# Mutating a minibinder against a pyridoxamine 5'-phosphate oxidase family protein

The target is a pyridoxamine 5'-phosphate oxidase family protein from *Candidatus* Binatus sp., or possibly one domain of it.

Target sequence: MATWNELETDAPDIAAAGRQMLYQFGVGLAFLATLRKDGAPRLHPVCPTIVDGRLYALIGPSPKRGDLKRDGRYALHTFPPVDVDDEFLVMGRAEFIDDKTIEEKVRNDCVSRGMTSTGDDLPFEFRIESVMHAKYPGGHGTWPPKYSIWKSS

Starting minibinder: MLSDEELDSIVKKLIEANRDYLKKKIKNPSKVNFVLALMQGEAIREYKILKKSKGLDGEVSEEELRKIAFKVLDQFEKL

Computed backbone of the complex, before any changes:
């Protein structure tokens, strides 16, 4: 599994596209899929951010926080852009980071981008197994997309 | 880059148009950042439209994104 910085090193164009789509709203925004105890999927919006070459999100008290602590498998999919159909998907394993220095650093970055914080959210690092970028070069409504896939070694 | 006055106008109109909805979301911390991100995205769209109407490059730099997001957050917190 890889960090965001390793993705940037190995596949700079894929990483640049993903960063642009994650932050298209100022605050990072994506859908997060987790696994319930019974194995069924759960899906929610979250606000991920990239700090010091690692992908994080602060996760408040919620069923999805319990999901990730039990089984870190996840998928993160960007929100659709306004003017194109492009997609960015990250899959891997999330890990709770029990480190107050990292928590504060992640929180400060999120706040600097326009997020509010209640202080009871906790940092998770989203380690990367694979990334998919779907690009629609003809613009909105065109078909087929060009897929680019990167997998960690 | 648009002027601070132009950005203020965009953001104030956007916040006013959604005032009742946003006031409810202030009370729910699990939803606030999702709603902020949506409002920031709409402000970014209007910002780009206004830049293009003035003959400027419609792309938005990271500095502009942060400035827009902060203005939205500032007005949201005054609700």
């Amino acid at each position: 599994m890889a960090t965001w910085n390793e993705l940037e090193t190995d596949a700079p164009d894929i990483a640049a596209a993903g960063r642009q789509m994650l932050y298209q709203f100022g605050v990072g925004l994506a859908f997060l899929a987790t696994l319930r105890k019974d194995g069924a999927p759960r899906l929610h919006p979250v606000c991920p951010t990239i700090v010091d070459g690692r992908l994080y999100a602060l996760i408040g008290p919620s069923p999805k926080r319990g999901d990730l602590k039990r089984d870190g498998r996840y998928a993160l999919h960007t929100f659709p852009p306004v003017d194109v159909d492009d997609e960015f998907l990250v899959m891997g394993r999330a890990e709770f980071i029990d480190d107050k220095t990292i928590e504060e650093k992640v929180r400060n970055d999120c706040v600097s981008r326009g997020m509010t914080s209640t202080g009871d959210d906790l940092p998770f690092e989203f380690r990367i197994e694979s990334v998919m970028h779907a690009k629609y070069p003809g613009g909105h409504g065109t078909w087929p997309p060009k897929y680019s896939i990167w997998k960690s070694s | 880059m648009l002027s601070d006055e132009e950005l203020d106008s965009i953001v104030k109109k956007l916040i006013e148009a959604n005032r009742d909805y946003l006031k409810k979301k202030i009370k729910n911390p699990s939803k606030v950042n999702f709603v902020l991100a949506l409002m920031q995205g709409e402000a970014i769209r209007e910002y780009k439209i206004l830049k293009k109407s003035k003959g400027l490059d419609g792309e938005v730099s990271e500095e502009e994104l942060r400035k827009i997001a902060f203005k939205v957050l500032d007005q949201f917190e005054k609700l």

All structures and binding outcomes here are computed predictions, and none has been measured.

## Helices 2 and 3 of the binder

Mutant 1 combines p.Asn33Thr and p.Gly41Trp, both in helix 2. The starting design has no reliable placement on the target, so neither original residue has contacts to assign. The modelled interaction gets weaker. The mutant is just as hard to place, leaving no structural explanation, and the start remains the working design.

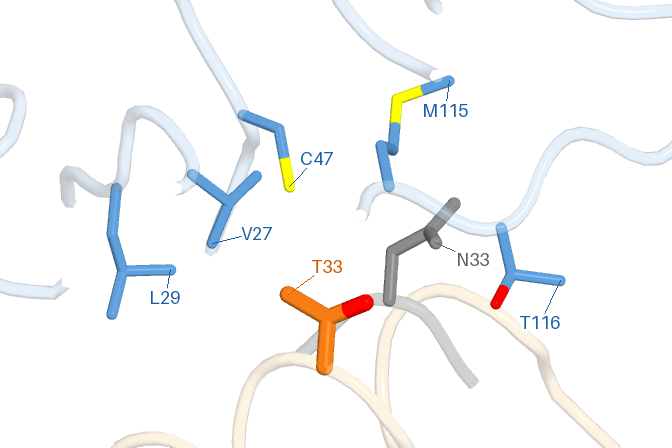
Close-up of p.Asn33Thr with target Val27, Leu29, Met115 and Thr116; the old side chain is gray, the new one orange and the target's residues blue. Only one of the repeated predictions is pictured each time, with dashes for its possible hydrogen bonds; some don't hold up in repeat predictions, and the text doesn't count them.

Mutant 2 pairs p.Gln40Arg in helix 2 with p.Ala69Gly in helix 3, again without known contacts to start from. The pair is predicted to be neutral and is not kept. A pose does emerge: Arg40 lies against target Val27 and Gly114 and hydrogen-bonds to the Arg113 backbone, while Gly69 grazes target Arg113 and Gly114. Plausible contacts alone need not mean better predicted binding.

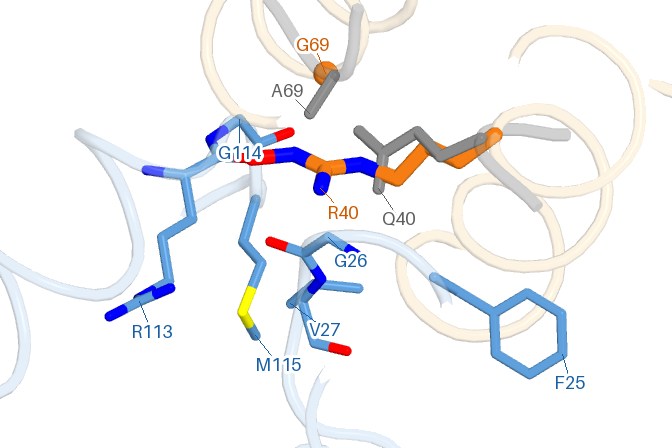
The p.Gln40Arg and p.Ala69Gly sites with target Val27, Arg113 and Gly114.

In mutant 3, p.Ala37Phe puts an aromatic ring on helix 2 and p.Leu73Thr puts a small polar group on helix 3, at positions with no established partners. This is predicted to impair binding. The model offers no dependable pose to show why, and both are dropped.

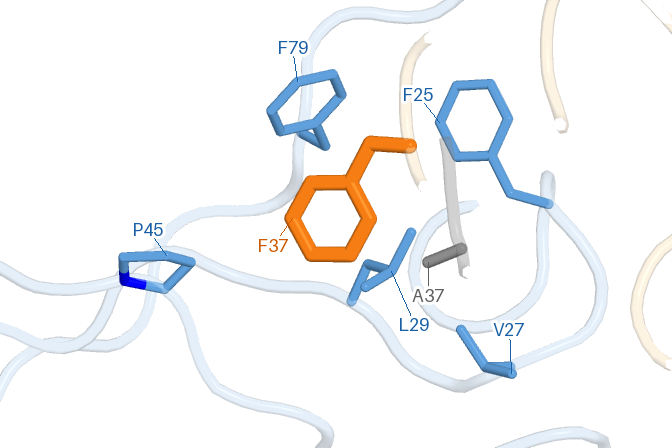
The p.Ala37Phe site with target Phe25, Val27, Leu29, Pro45 and Phe79.

Mutant 4 carries p.Gly41Ile in helix 2 and the charge reversal p.Glu77Lys in helix 3, where contacts are likewise unknown. The modelled interaction is essentially unchanged. The binder still finds no settled position, and the working design stays as it is.

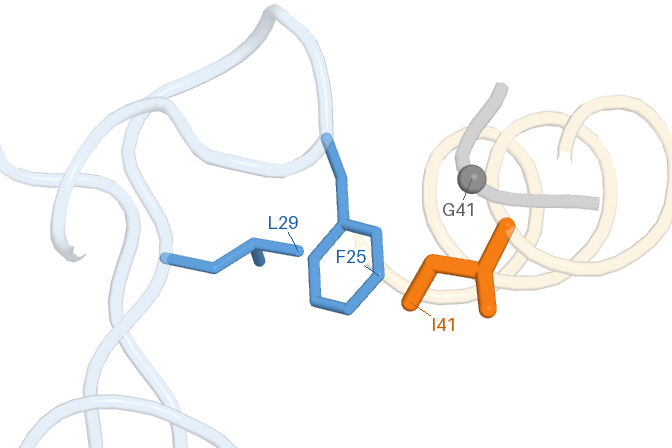
Close-up of p.Gly41Ile with target Phe25 and Leu29.

Mutant 5 replaces two helix 3 leucines, neither with a defined partner, through p.Leu65Met and p.Leu73Arg. The modelled interaction gets stronger, and this becomes the working design. The binder now has a defined pose, in which Arg73 hydrogen-bonds to the backbone of target Val111 and Met115 and rests against Gly114 and Thr116. Met65 only brushes target Tyr23, Gln24 and Gly26. Arginine can donate hydrogen bonds to carbonyls exposed where a target helix runs into a loop, which leucine cannot. That makes it the likelier contributor, though the mutations are not tested apart.

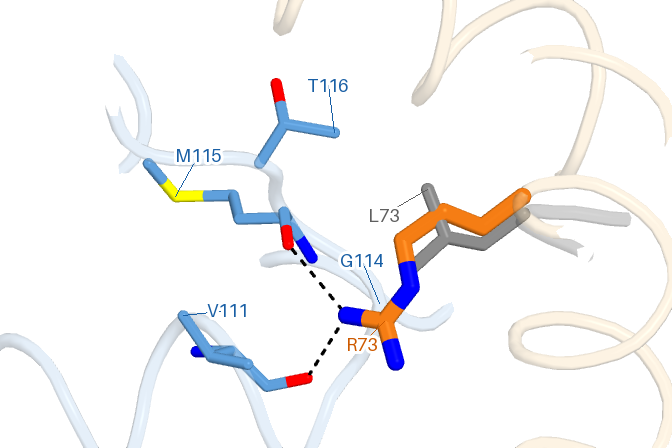
The p.Leu73Arg site with target Val111, Gly114, Met115 and Thr116.

## Helix 2 and the target's nonpolar side chains

Mutant 6 introduces p.Ala37Ser and p.Glu62Leu. Ala37 sits against target Leu29, and Glu62, in helix 3, just reaches target Arg113. The pair is predicted to be strongly deleterious and is discarded. The pose is no longer reliable. A hydroxyl may be unwelcome beside a leucine, and removing an acid near an arginine may cost a favorable attraction.

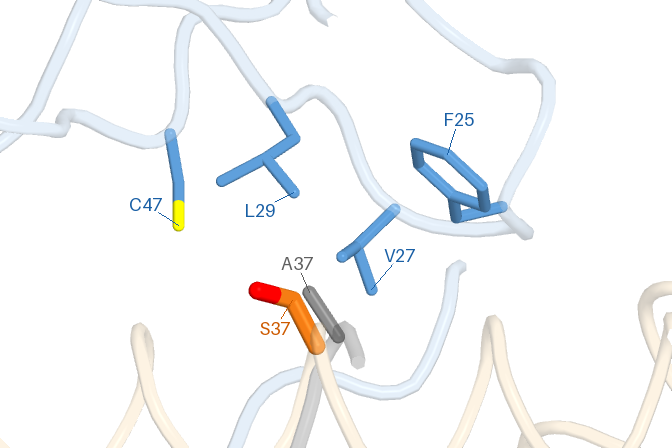
Close-up of p.Ala37Ser with target Phe25, Val27, Leu29 and Cys47.

Mutant 7 makes p.Leu36Met and p.Ile44Gly in helix 2, where Leu36 contacts target Met115 and Ile44 contacts target Phe25. The modelled interaction gets much weaker, so neither is kept. The binder can no longer be placed with confidence. Glycine removes the side chain covering the phenylalanine and tends to loosen a helix, which makes it the more obvious suspect, but the methionine may share the cost.

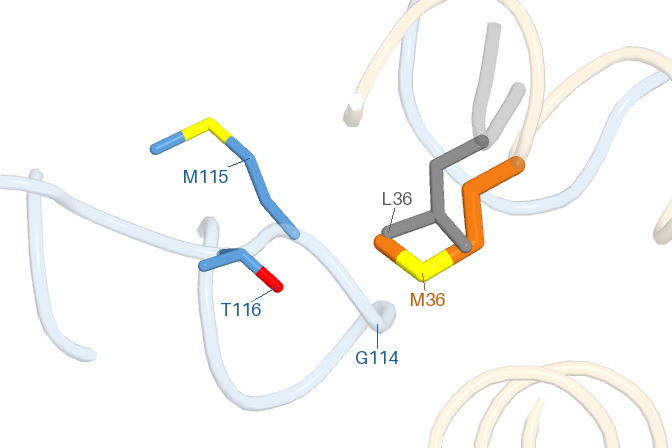
The p.Leu36Met site with target Gly114, Met115 and Thr116.

Mutant 8 joins p.Phe34Tyr to a second try of p.Ala69Gly. Phe34, in helix 2, nestles among target Leu29, Pro45 and Phe79, while Ala69 skims target Arg113 and Gly114. The combination is predicted to be beneficial, and both enter the working design. Each new residue keeps its predecessor's partners, so the differences lie elsewhere. Binder Leu36, Ala37 and Met65 gain packing with target Thr116, Val27 and Gly26, respectively, and binder Phe70 leaves target Gly114. The helices seem to settle a little differently, though which mutation causes this is unclear.

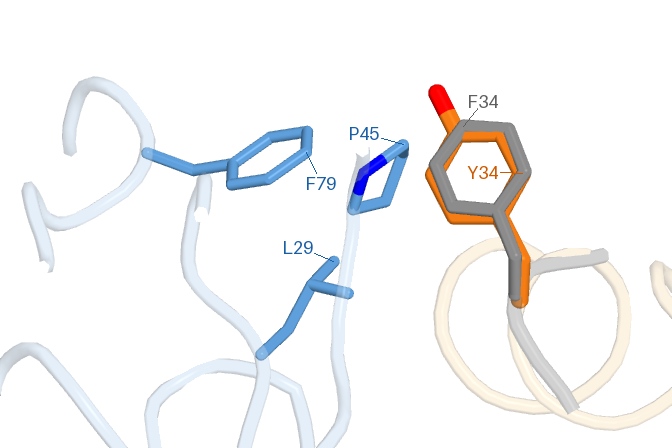
Close-up of p.Phe34Tyr with target Leu29, Pro45 and Phe79.

## Around the target loops at Phe25 and Thr116

Mutant 9 consists of p.Val32Glu and p.Arg73Ile. Val32, in helix 2, lightly touches target Thr116, and Arg73 holds the backbone of target Val111 and Met115. The pair is predicted to be very harmful and is rejected. Ile73 retains only a contact with target Gly114. Binder Glu32 and Asn33 now press against target Thr116, while binder Leu36 loses it. Since isoleucine cannot replace the arginine's hydrogen bonds, their loss is the probable cause, although the new acid could also contribute.

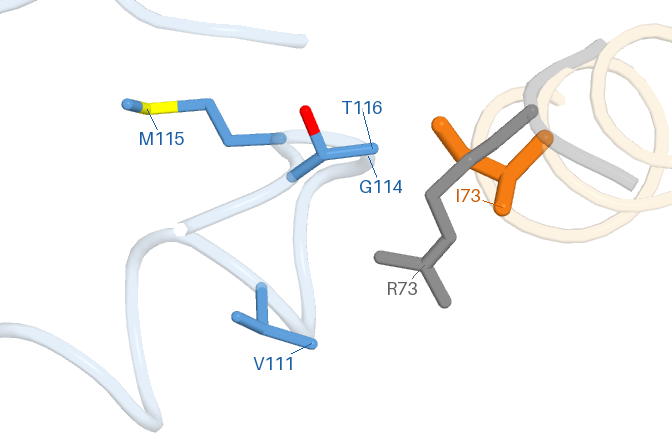
The p.Arg73Ile site with target Val111, Gly114, Met115 and Thr116.

Mutant 10 brings p.Leu36His and p.Gln40Phe to helix 2. Leu36 leans on target Thr116, and Gln40 hydrogen-bonds to the backbone of target Gly114. Binding is predicted to be severely impaired, and the working design stands. No trustworthy pose remains. Two rigid rings may fit poorly along this loop, and phenylalanine has no polar group to offer its backbone.

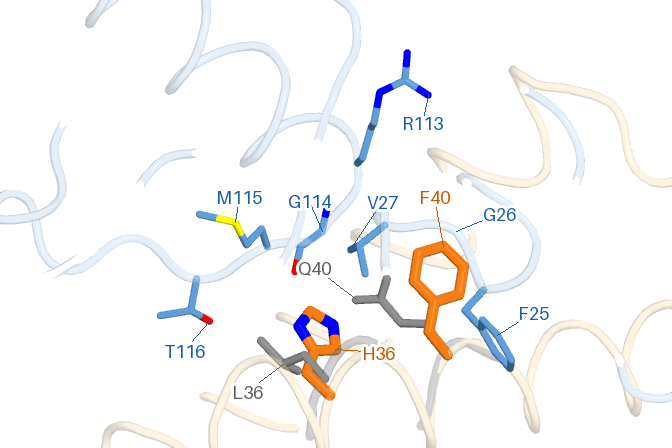
Close-up of p.Gln40Phe and p.Leu36His with target Phe25, Val27, Gly114, Met115 and Thr116.

In mutant 11, p.Ile44Leu and p.Met65Gly alter the residues lying against target Phe25 and Gly26, respectively. The modelled interaction becomes far weaker, and both are dropped. Leu44 still meets target Phe25, but Gly65 makes no lasting contact. Binder Ala37 also loses target Val27, whose backbone gains a hydrogen bond from binder Gln40. Losing the methionine's reach, perhaps with some helix stability, is the simplest explanation, though leucine may also fit differently from isoleucine.

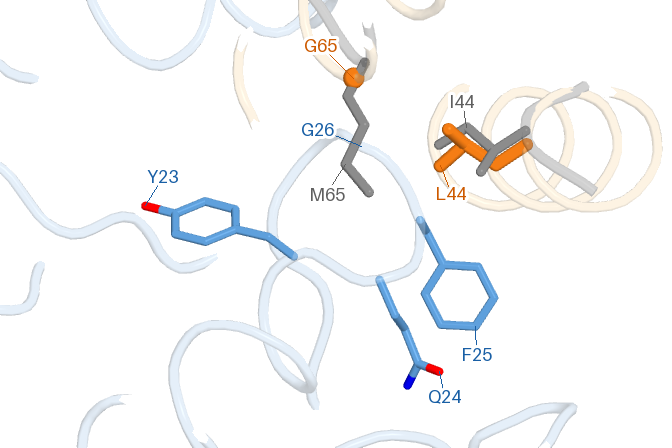
The p.Ile44Leu and p.Met65Gly sites with target Tyr23, Gln24, Phe25 and Gly26.

Mutant 12 combines p.Leu36Thr with p.Arg66His. Leu36 contacts target Thr116. Arg66, in helix 3, hydrogen-bonds to target Ser112 and lies against Arg113 despite their like charges. The pair is predicted to be deleterious and is not kept. His66 sits on target Ser112 and bonds to its backbone, while Thr36 only grazes target Val27 and Gly114.

Helix 2 appears to shift as well. Binder Val32 and Asn33 pack against target Thr116, but Asn33 loses its hydrogen bond there. Binder Ala37 leaves target Val27, and binder Gln40 trades the backbone of target Gly114 for that of Phe25. Any relief of repulsion seems insufficient to pay for this rearrangement.

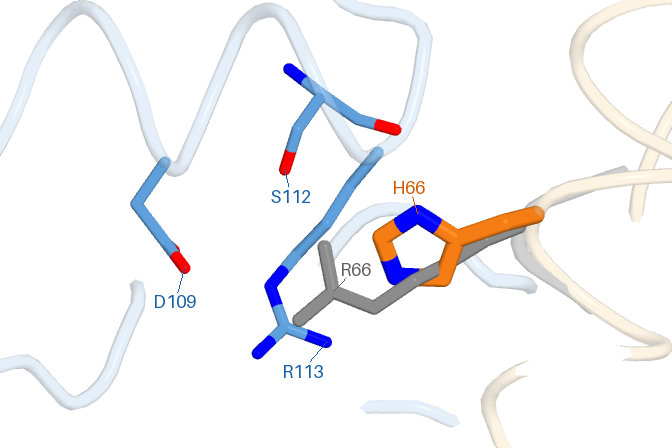
Close-up of p.Arg66His with target Asp109, Ser112 and Arg113.

Mutant 13 carries p.Asn33Asp and p.Leu36Phe. Asn33 rests on target Met115 and hydrogen-bonds to both the backbone and side chain of Thr116, which Leu36 also touches. The predicted effect is strongly harmful, so the pair is discarded. The pose becomes uncertain. Aspartate has asparagine's shape but adds a charge and lacks its hydrogen-bond donor, and phenylalanine may crowd the same loop. Every replacement of Leu36 has lowered predicted binding, but always alongside another mutation.

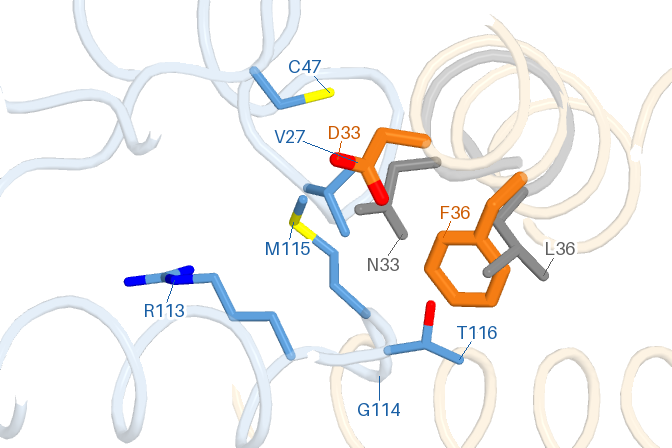
The p.Asn33Asp and p.Leu36Phe sites with target Val27, Gly114, Met115 and Thr116.

## Along the target stretch from Asp109 to Thr116

Mutant 14 makes p.Glu62Asp and p.Phe70Gln in helix 3. Glu62 by now forms a salt bridge with target Arg113, and Phe70 lies against target Ser112. These mutations are predicted to improve binding, and both are carried forward. Asp62 preserves the salt bridge, while Gln70 stays against target Ser112 and adds a hydrogen bond to its backbone. An amide plausibly suits this polar helix end better than a phenyl ring, though the shorter acid may help too.

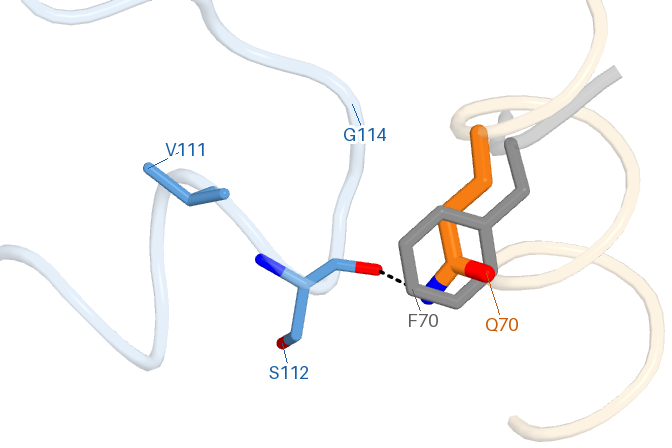
Close-up of p.Phe70Gln with target Val111, Ser112 and Gly114.

Mutant 15 pairs p.Gly41Phe with p.Arg66Glu. Gly41 only just reaches target Phe25. Arg66 now forms a salt bridge with target Asp109, besides its contacts with Ser112 and Arg113. The modelled interaction weakens sharply, and neither mutation is retained. No convincing pose survives. Glutamate might look attractive beside target Arg113, but it would also face Asp109, turning a salt bridge into repulsion. The ring at binder position 41 may be too bulky as well.

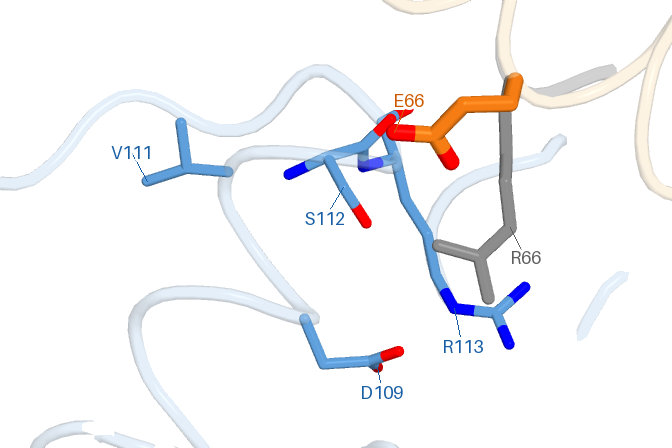
The p.Arg66Glu variant laid onto the earlier design's pose, with target Asp109, Val111, Ser112 and Arg113.

Mutant 16 introduces p.Gln40Asn and p.Glu77Leu. Gln40 lies against target Gly114 and bonds to its backbone, while Glu77 has only a glancing contact with target Thr116. The pair is predicted to be helpful and joins the working design. Asn40 gives up the hydrogen bond and merely brushes target Phe25, Val27 and Arg113, whereas Leu77 settles against Thr116. Nonpolar contact with the threonine's methyl group could account for the gain. Whichever mutation is responsible, the glutamine's bond appears dispensable here.

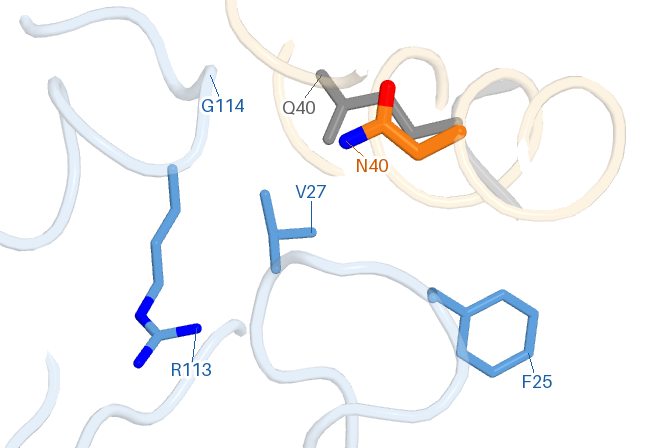
The p.Gln40Asn site with target Phe25, Val27, Arg113 and Gly114.

## The binder's connecting loop and helix 1

Mutant 17 places p.Leu56Met and p.Gly58Val in the loop between helices 2 and 3, where neither residue consistently meets the target. The changes are predicted to be harmless but bring no gain, and are not kept. The new side chains also stay clear of the target, which probably explains the indifference.

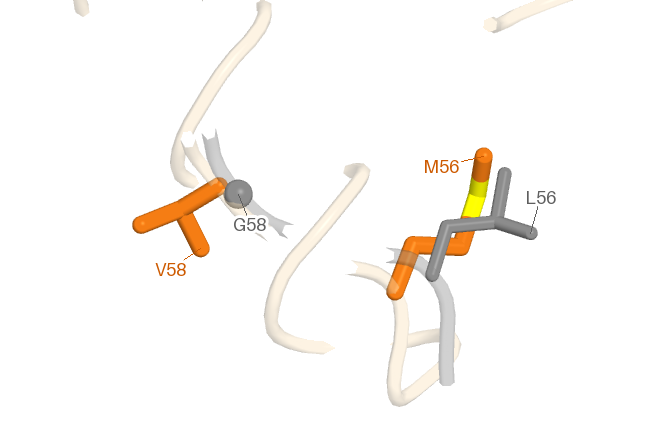
Close-up of p.Leu56Met and p.Gly58Val, with no target residue near enough to draw.

Mutant 18 applies p.Leu14Val and p.Ile26Lys to helix 1, at positions without stable target contacts. The modelled interaction stays about the same, and so does the working design. Neither replacement engages the target, so these sites seem to matter little to the interface.

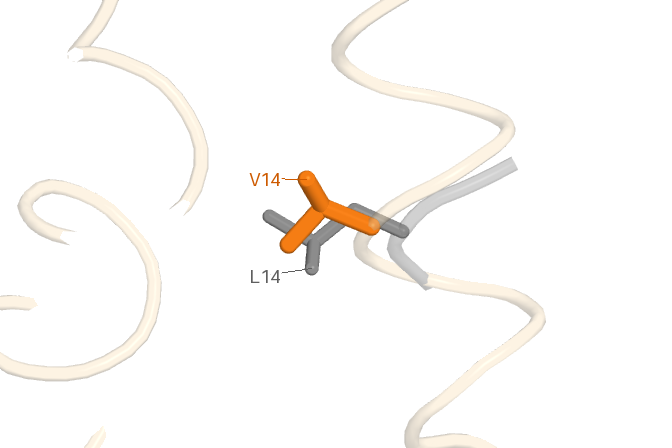
Close-up of p.Leu14Val and p.Ile26Lys, with no target residue within drawing range.

## The interface as a whole

The best design is mutant 16, which carries p.Phe34Tyr, p.Gln40Asn, p.Glu62Asp, p.Leu65Met, p.Ala69Gly, p.Phe70Gln, p.Leu73Arg and p.Glu77Leu. Its modelled interaction is far stronger than that of the start, and its interface is confidently predicted.

Final sequence: MLSDEELDSIVKKLIEANRDYLKKKIKNPSKVNYVLALMNGEAIREYKILKKSKGLDGEVSDEEMRKIGQKVRDQFLKL

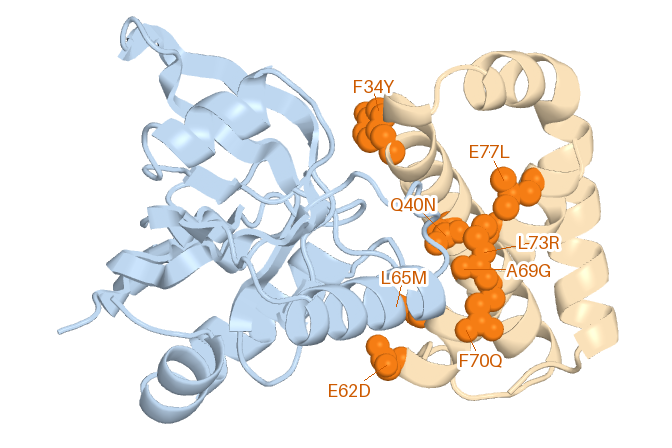
The whole final complex, with the target pale blue, the binder pale orange and side chains that differ from the start as orange spheres.

Because the mutations come in pairs, the preference at any single position is an inference. The predictions favor hydrogen-bond donors along the target's Val111 to Thr116 stretch: binder Arg73 for the backbone of Val111 and Met115, Gln70 for the backbone of Ser112, and Asn33 for Thr116. Beside these they favor complementary charges, with an acid at binder position 62 facing target Arg113 and an arginine at 66 reaching target Asp109 and Ser112.

The rest is mostly nonpolar packing. An aromatic ring at binder position 34 meets target Leu29, Pro45 and Phe79, and the small Ala37 also sits against Leu29. Binder Ile44 covers target Phe25, Met65 reaches target Gly26, and Val32 and Leu77 both contact target Thr116.

The predictions argue against glycine at binder positions 44 and 65, acids at 32, 33 and 66, aromatic rings at 36, 37, 40 and 41, and serine at 37. They favor leaving Leu36 alone, although it has no clear target contact in the final model. Above all, they favor keeping the charged and polar groups that meet the end of the target's helix and the loop that follows it.